# Fitting a helical minibinder to Immunity protein 50

A phenylalanine offers its aromatic ring from a loop of our target, Immunity protein 50 from Paenibacillaceae, at a site whose strands mix acidic, polar and greasy side chains. Every structure and verdict here comes from computation, and no affinity has been measured.

Target: MNITIEDNQLVYIYLKNQEKYIYFTGTKSSVKCYFQLDDDNNWVGIRIAKEYSYGGAPLLPEVGQIDYINFEGTVQEDEHNILITFDTYSKVCRELEQDCNLDLIPEGIYGIEIILWLANVDWKKEKIQKYIIVDI

Starting binder, 71 residues: MTREEKEARLRALVDELDPNDEEARAEYLRIVDRSFDGGYSDQEILSAAGFHLRQVGRGDLPVKVLRVLMA

Here is the predicted structure of the unmutated complex.
């Protein structure tokens, strides 16, 4: 998993390897996502609320495989949520709703784009340092 | 900022793409034009434009798209 952070405004999480050929299926905008913090305000996970059509058909694909061997967390899916935990034993103490876009490929979710609205929250990057490839 | 000013500034970001990659530049402008003509929200515009920019190796540019939209 690779994470880019720019101006503390835009976060991108790569779930699929960028070196692979990518046949794009589109994007999903305005997805409800939840920035998960522990009791020290470290960013420890993300929860994405699943969306369904009026007919009950899912509006989000399955996540698919995370291509990166550096990923030491978990991915869990049920009928309500996609849950990505960045390490094995983090305790979620707080959730903050953020604006989220999902980039999609046939293999599932390629990446997660998060528009940060955290101006009054002193959140920390200690639990995600191993994933950060850009922080400017 | 007016909607027209936002569109003009987003179109101007094409100048940061490789001048020799005419296909990437043309597709970026089509995405911006369709997004504004279609009445897309700022988040929908960021998603469509940002995906294209990442696909052509310019993952450093979507933050600039966001800053224009939030201005």
């Amino acid at each position: 998993m690779n994470i880019t952070i720019e101006d503390n405004q835009l976060v991108y999480i790569y779930l699929k390897n960028q070196e692979k050929y990518i046949y794009f299926t589109g994007t999903k905008s305005s997805v409800k996502c939840y920035f998960q913090l522990d009791d020290d305000n470290n960013w420890v996970g993300i929860r994405i609320a699943k969306e369904y059509s009026y007919g009950g058909a899912p509006l989000l694909p399955e996540v698919g495989q995370i291509d990166y061997i550096n990923f030491e967390g978990t991915v869990q899916e049920d009928e309500h949520n996609i849950l990505i935990t960045f390490d094995t034993y983090s305790k979620v103490c707080r959730e903050l709703e953020q604006d989220c876009n999902l980039d999609l490929i046939p293999e599932g979710i390629y990446g997660i784009e998060i528009i940060l609205w955290l101006a009054n929250v002193d959140w920390k990057k200690e639990k995600i340092q191993k994933y950060i490839i850009v922080d400017i | 900022m007016t909607r027209e000013e936002k569109e003009a500034r987003l179109r101007a970001l094409v100048d940061e793409l490789d001048p020799n990659d005419e296909e990437a530049r043309a597709e970026y402008l089509r995405i911006v034009d369709r997004s504004f003509d279609g009445g897309y929200s700022d988040q929908e515009i960021l998603s469509a434009a940002g995906f294209h920019l990442r696909q052509v190796g310019r993952g450093d540019l979507p933050v600039k798209v966001l800053r224009v939209l939030m201005a």

The binder meets the target through helices 3 and 4. Each variant is built on, and compared with, the best design so far, called the parent sequence. Replacements always belong to the binder.

## 1. Positions 46, 62 and 66

Problem: Leu46 packs against target Glu113 and Ile115, Pro62 grazes target Leu10 and Glu113, and Leu66 rests on target Gln9, Leu10 and Ile115. What happens to binding with p.Leu46Ala + p.Pro62Leu + p.Leu66Lys?

Solution: Predicted binding gets much weaker, and the parent sequence stays. No reliable pose emerges. Shrinking one leucine and swapping another for a charge probably spoils the hydrophobic cover over target Ile115.

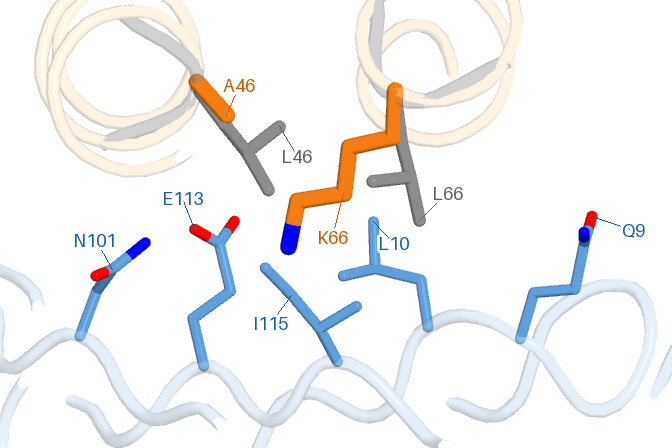
Replacements p.Leu66Lys + p.Leu46Ala near target Leu10, Glu113 and Ile115, with old side chains gray, new ones orange and target residues blue. Throughout, dashed lines are the polar contacts of just the one model drawn; only those that persist from model to model count as bonds in the text.

## 2. Positions 44, 47 and 66

Problem: Glu44 brushes target Ser29, Ser47 hydrogen-bonds to target Thr27 and touches Asn101, and Leu66 covers target Leu10 and Ile115. Say we engineer in p.Glu44Leu + p.Ser47Asn + p.Leu66Asp. Gain, loss or no real change?

Solution: A large predicted loss, so we keep the parent sequence. The docking is uncertain. Aspartate is costly to bury against greasy residues, and asparagine may not fit where serine does.

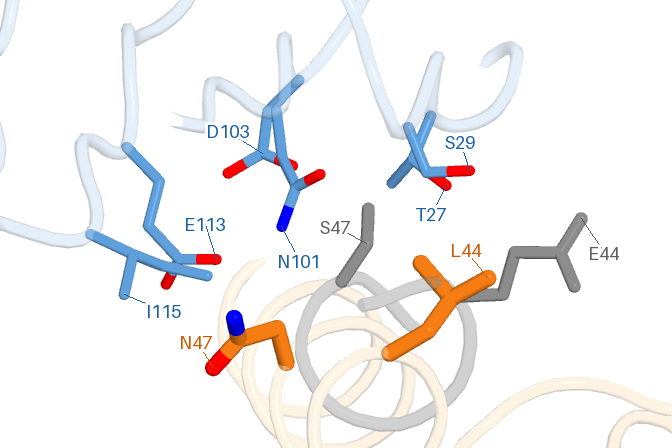
Replacements p.Ser47Asn + p.Glu44Leu near target Thr27, Ser29 and Asn101.

## 3. Positions 51, 66 and 67

Problem: Phe51 lies against target Phe24, Thr27 and Asp103, Leu66 against target Gln9, Leu10 and Ile115, and Arg67 forms a salt bridge with target Asp7. Should we expect p.Phe51Leu + p.Leu66Gln + p.Arg67Gln to leave binding intact, or change it?

Solution: Change it, for the worse, the prediction says, and the parent sequence stands. Without a dependable pose, we can only suspect the lost ring, hydrophobic contact or charge.

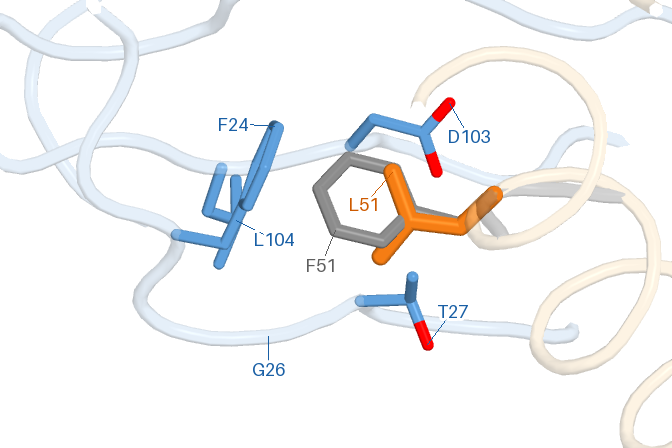
Replacement p.Phe51Leu near target Phe24, Thr27 and Asp103.

## 4. Positions 51, 60 and 67

Problem: Phe51 packs against target Phe24, loop residue Asp60 skims target Glu6, and Arg67 pairs with target Asp7. Does p.Phe51Asn + p.Asp60Asn + p.Arg67Thr reduce binding?

Solution: Yes, predicted binding falls sharply, and the variant is dropped. Its placement is unresolved. A small amide seems a poor substitute for ring packing, and threonine cannot form a salt bridge.

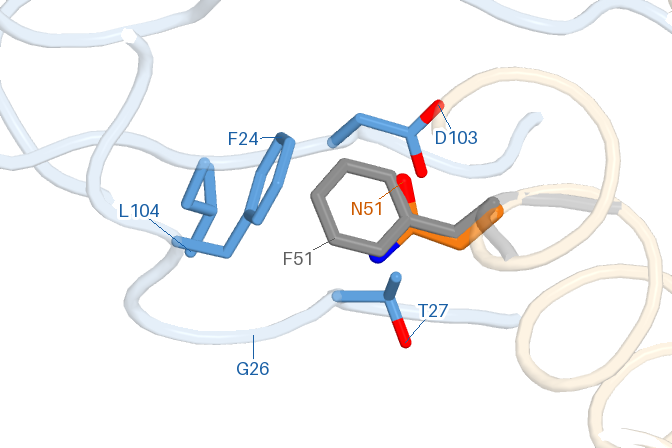
Replacement p.Phe51Asn near target Phe24, Thr27 and Asp103.

## 5. Positions 7, 63 and 66

Problem: The binder's Glu7, in helix 1, makes no lasting contact. Val63 touches target Glu6 and Leu10, and Leu66 touches target Gln9, Leu10 and Ile115. Is p.Glu7Arg + p.Val63Thr + p.Leu66Trp harmful or helpful to the complex?

Solution: Helpful, by prediction, and this becomes the parent sequence. Thr63 still packs against target Glu6 and hydrogen-bonds to Asp7, while Trp66 lies on target Gln9 and Ile115. Arg7 has no steady partner. A valine-sized residue with a hydroxyl plausibly suits this acidic edge, and tryptophan offers a broad face, but we cannot divide the credit.

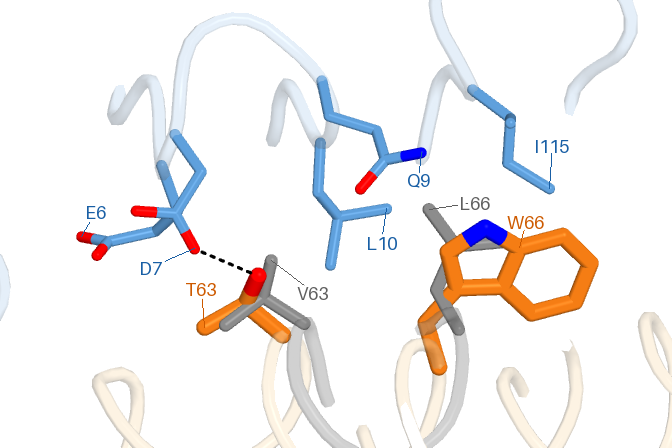
Replacements p.Val63Thr + p.Leu66Trp near target Glu6, Asp7, Gln9 and Ile115.

## 6. Positions 51 and 54

Problem: Phe51 now nestles among target Phe24, Asp103, Ile105 and Tyr110. Arg54 packs against target Tyr12 and Tyr14, hydrogen-bonds to the latter, and forms a salt bridge with Glu113. What happens with p.Phe51Gly + p.Arg54Glu?

Solution: Modelled binding gets far weaker, so the parent sequence stays. No convincing complex forms. Glycine likely leaves a gap and loosens the helix, while glutamate would repel target Glu113.

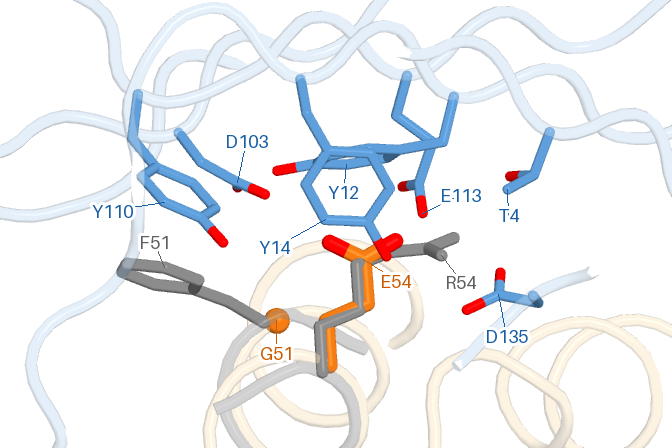
Replacements p.Arg54Glu + p.Phe51Gly near target Tyr12, Tyr14, Tyr110 and Glu113.

## 7. Positions 51 and 67

Problem: Phe51 sits by target Phe24 and Ile105, and Arg67 pairs with target Asp7. Suppose we build p.Phe51Tyr + p.Arg67Asn. Gain, loss or no real change?

Solution: A heavy predicted loss, and we discard the variant. The pose is unreliable. Tyrosine keeps the ring, but its hydroxyl may crowd the site; alternatively, losing arginine could explain everything.

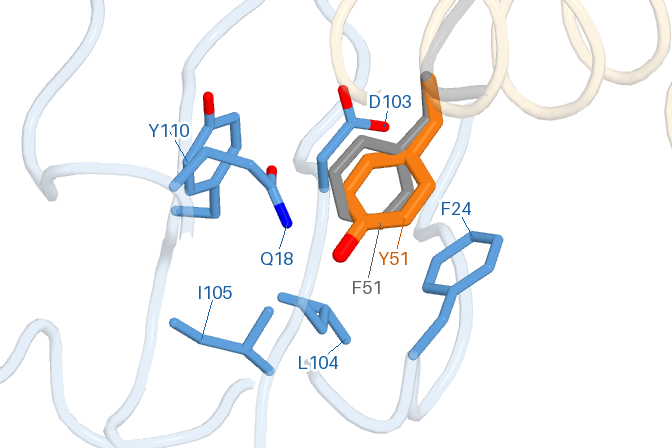
Replacement p.Phe51Tyr near target Phe24, Asp103, Ile105 and Tyr110.

## 8. Positions 43, 66 and 68

Problem: Gln43 has a backbone hydrogen bond with target Asn101 and touches Ile115. Trp66 covers target Gln9 and Ile115, and Val68 has no steady partner. Should p.Gln43Asn + p.Trp66Leu + p.Val68Ile leave binding intact, or change it?

Solution: Predicted binding changes for the worse, and the parent sequence remains. Asn43 only grazes target Asn101 and Ile115, Leu66 packs against target Gln9, Leu10 and Ile115, and Ile68 stays unengaged. The binder's Met70 newly touches target Trp117. The fainter contact at 43 or the smaller surface at 66 could be responsible.

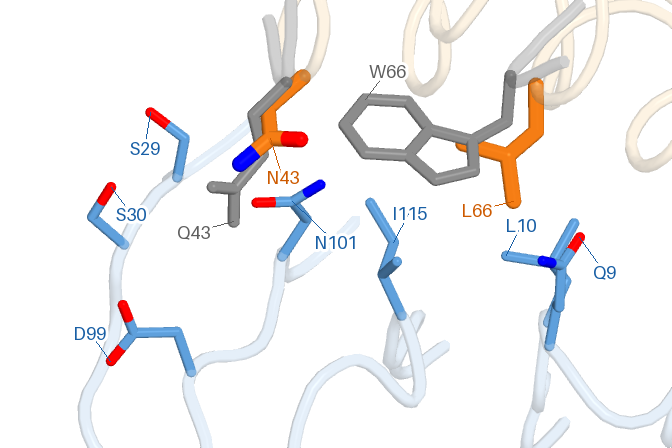
Replacements p.Gln43Asn + p.Trp66Leu near target Gln9, Leu10, Asn101 and Ile115.

## 9. Positions 46, 59 and 67

Problem: Leu46 packs against target Leu10, Glu113 and Ile115, loop residue Gly59 brushes target Tyr14, and Arg67 pairs with target Asp7. Does p.Leu46Met + p.Gly59Trp + p.Arg67Lys reduce binding?

Solution: Yes, greatly, in the prediction, so nothing carries forward. No trustworthy pose appears. Methionine preserves greasiness and lysine preserves charge, though neither preserves shape, and tryptophan may strain the loop.

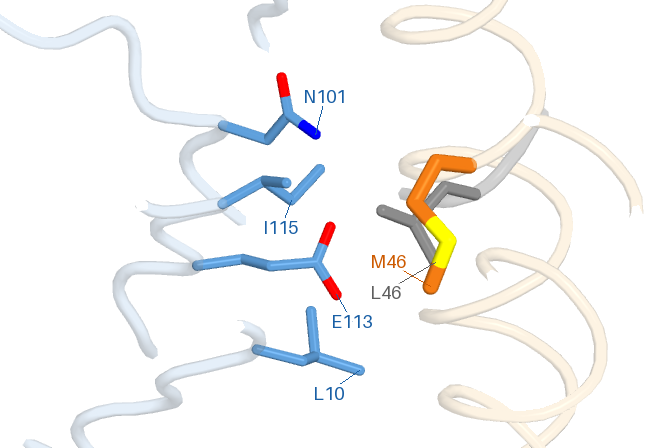
Replacement p.Leu46Met near target Leu10, Glu113 and Ile115.

## 10. Positions 50 and 63

Problem: Gly50, in helix 3, has no persistent contact, while Thr63 touches target Glu6 and hydrogen-bonds to Asp7. Is p.Gly50Ala + p.Thr63Ser harmful or helpful?

Solution: Very harmful to predicted binding, and the parent sequence stands. The docking is unsettled, and the old contacts hardly explain why. Perhaps an added methyl at 50 obstructs close approach, or the methyl removed at 63 matters for packing.

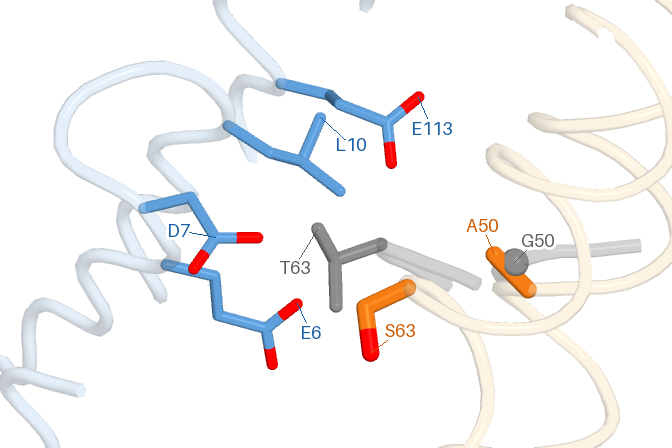
Replacements p.Thr63Ser + p.Gly50Ala near target Glu6, Asp7, Leu10 and Glu113.

## 11. Positions 59 and 67

Problem: Gly59 skims target Tyr14, and Arg67 forms its salt bridge with target Asp7. What happens if we go with p.Gly59Trp + p.Arg67Asp?

Solution: Computed binding gets much weaker, and we keep the parent sequence. The binder finds no dependable position. Aspartate would face another acid, and the loop may need backbone angles that glycine adopts most easily.

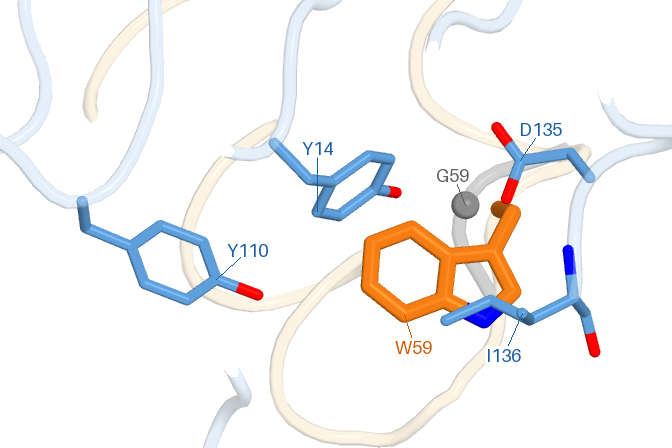
Replacement p.Gly59Trp near target Tyr14, Tyr110 and Asp135.

## 12. Positions 43, 54 and 67

Problem: Gln43 contacts target Asn101 and Ile115, Arg54 engages target Tyr12, Tyr14 and Glu113, and Arg67 pairs with target Asp7. Say we introduce p.Gln43Leu + p.Arg54Phe + p.Arg67Gln. Gain, loss or no real change?

Solution: A large predicted loss, so the variant is set aside. Its pose is doubtful. Phenylalanine might pack against tyrosines, but removing both arginines probably forfeits the attraction to this acidic surface.

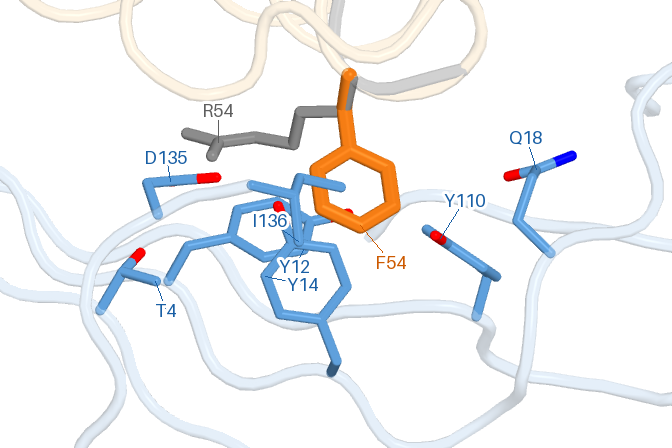
Replacement p.Arg54Phe near target Tyr12, Tyr14 and Tyr110.

## 13. Positions 44, 57 and 59

Problem: Glu44 grazes target Ser29. In the binder's loop, Gly57 has no steady partner and Gly59 brushes target Tyr14. Should p.Glu44Arg + p.Gly57Lys + p.Gly59Pro leave binding intact, or change it?

Solution: Predicted binding changes greatly for the worse, and the parent sequence stays. No clear pose results. Such faint contacts cannot explain this; replacing both glycines may distort the turn between helices 3 and 4.

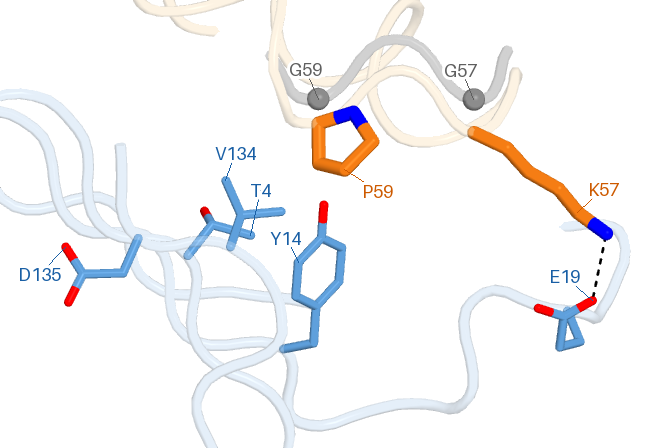
Replacements p.Gly59Pro + p.Gly57Lys near target Thr4, Tyr14 and Asp135.

## 14. Positions 44 and 67

Problem: Glu44 lightly touches target Ser29, and Arg67 pairs with target Asp7. Does p.Glu44Leu + p.Arg67Lys reduce binding?

Solution: Yes, predicted binding drops steeply, and neither replacement is kept. The arrangement is uncertain. Lysine may lack the reach and flat, hydrogen-bonding tip of arginine, although leucine at 44 could also be at fault.

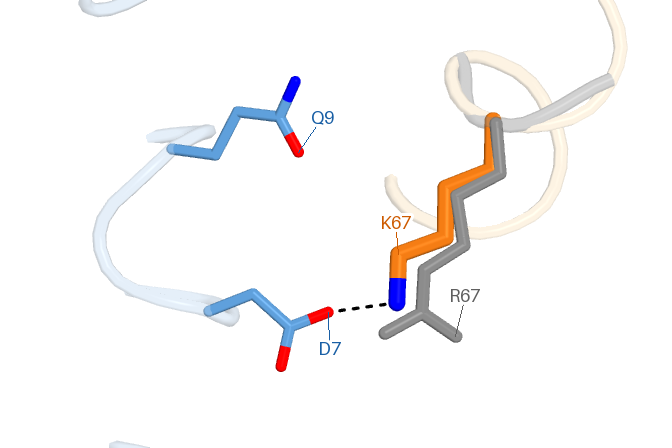
Replacement p.Arg67Lys near target Asp7 and Gln9.

## 15. Positions 51 and 54

Problem: Phe51 packs among target Phe24, Asp103, Ile105 and Tyr110, while Arg54 engages target Tyr12, Tyr14 and Glu113. Is p.Phe51Tyr + p.Arg54Lys harmful or helpful?

Solution: Strongly harmful, by prediction, so the parent sequence holds. No credible pose is found. Ring and charge both survive, which suggests that at least one position depends on exact shape.

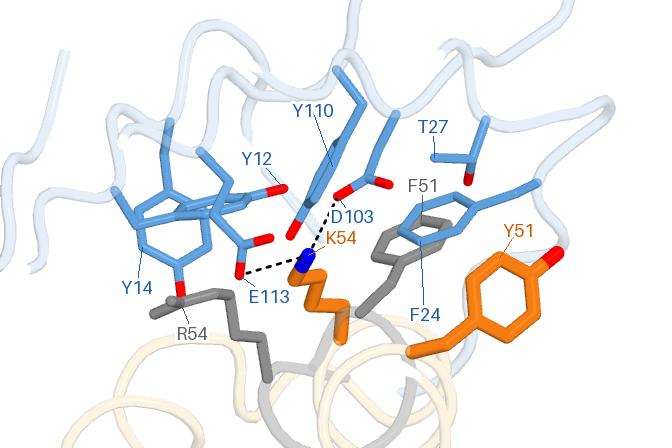
Replacements p.Arg54Lys + p.Phe51Tyr near target Tyr12, Phe24, Asp103 and Glu113.

## 16. Positions 43 and 70

Problem: Gln43 has its backbone hydrogen bond with target Asn101 and touches Ile115, while Met70 rests on target Gln9. What happens with p.Gln43Asn + p.Met70Lys?

Solution: Predicted binding improves greatly, and this becomes the parent sequence. Asn43 keeps the backbone bond, packs against target Asn101, and adds hydrogen bonds to Asp99 and Asn101. Lys70 makes no steady contact. Thr63 now bonds to target Gln9 and touches Leu10, while Arg54 loses its bond to target Tyr14.

The shorter amide seems to suit this polar patch. Yet Asn43 hardly engages in variant 8, so its fit may depend on Trp66 or Lys70, and it cannot take sole credit.

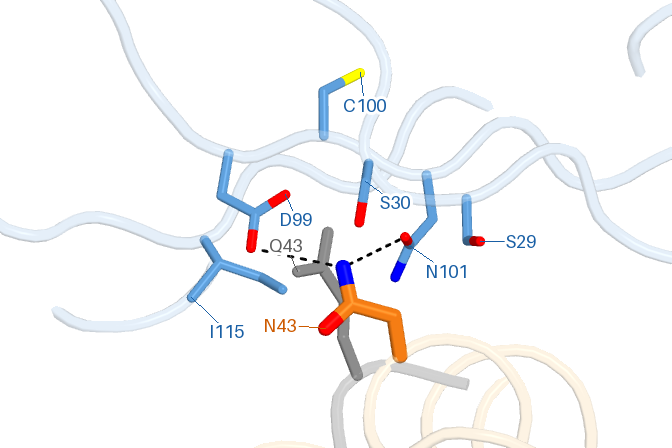
Replacement p.Gln43Asn near target Asp99, Asn101 and Ile115.

## 17. Positions 44, 59 and 67

Problem: Glu44 grazes target Ser29, Gly59 now skims target Glu6, and Arg67 now packs against target Gln9. Suppose we make p.Glu44Asn + p.Gly59Ala + p.Arg67Asn. Gain, loss or no real change?

Solution: A large predicted loss, and the parent sequence stays. The pose is unreliable. Arg67 has no salt bridge to lose here, so its length or overall charge may matter, or even alanine may disturb the loop.

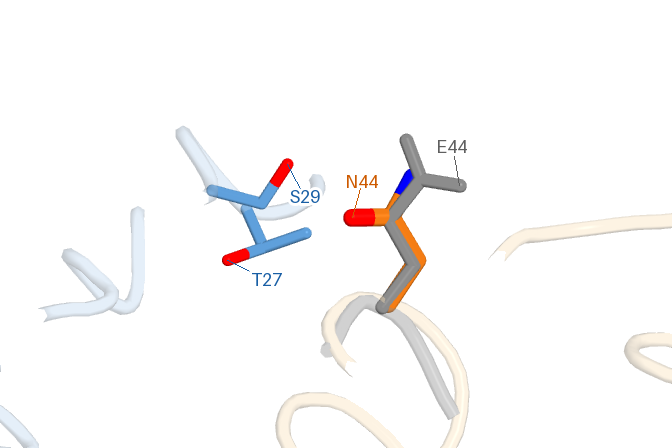
Replacement p.Glu44Asn near target Thr27 and Ser29.

## What this target wants

The best design is variant 16, carrying p.Glu7Arg + p.Gln43Asn + p.Val63Thr + p.Leu66Trp + p.Met70Lys. Its modelled interface is confident, and its predicted binding far exceeds that of the start.

Final binder: MTREEKRARLRALVDELDPNDEEARAEYLRIVDRSFDGGYSDNEILSAAGFHLRQVGRGDLPTKVWRVLKA

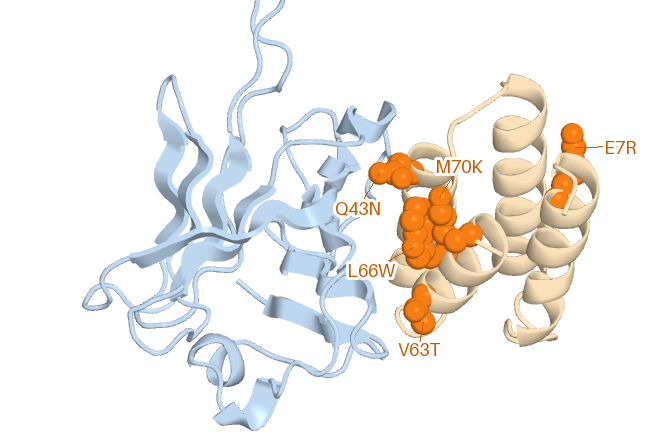
The whole final complex, with the target pale blue, the binder pale orange and side chains that differ from the start as orange spheres.

On helix 3, the predictions favor a short amide at 43 for target Asp99 and Asn101, leucine at 46 over target Leu10 and Ile115, and serine at 47 bonding to target Thr27 and Asp103. They favor phenylalanine at 51 among target Ile22, Phe24, Ile105 and Tyr110, and arginine at 54 pairing with target Glu6 and Glu113. Gln55 adds a hydrogen bond to target Tyr110.

On helix 4, they favor threonine at 63, bonding to target Gln9, tryptophan at 66 over target Gln9 and Ile115, and arginine at 67.

They disfavor charged or polar replacements at 66, acids at 54 or 67, and the loss of glycine at 50, 57 or 59. Even tyrosine for phenylalanine and lysine for arginine appear only in losing variants. Because no replacement is tested alone, each preference remains an inference from combinations.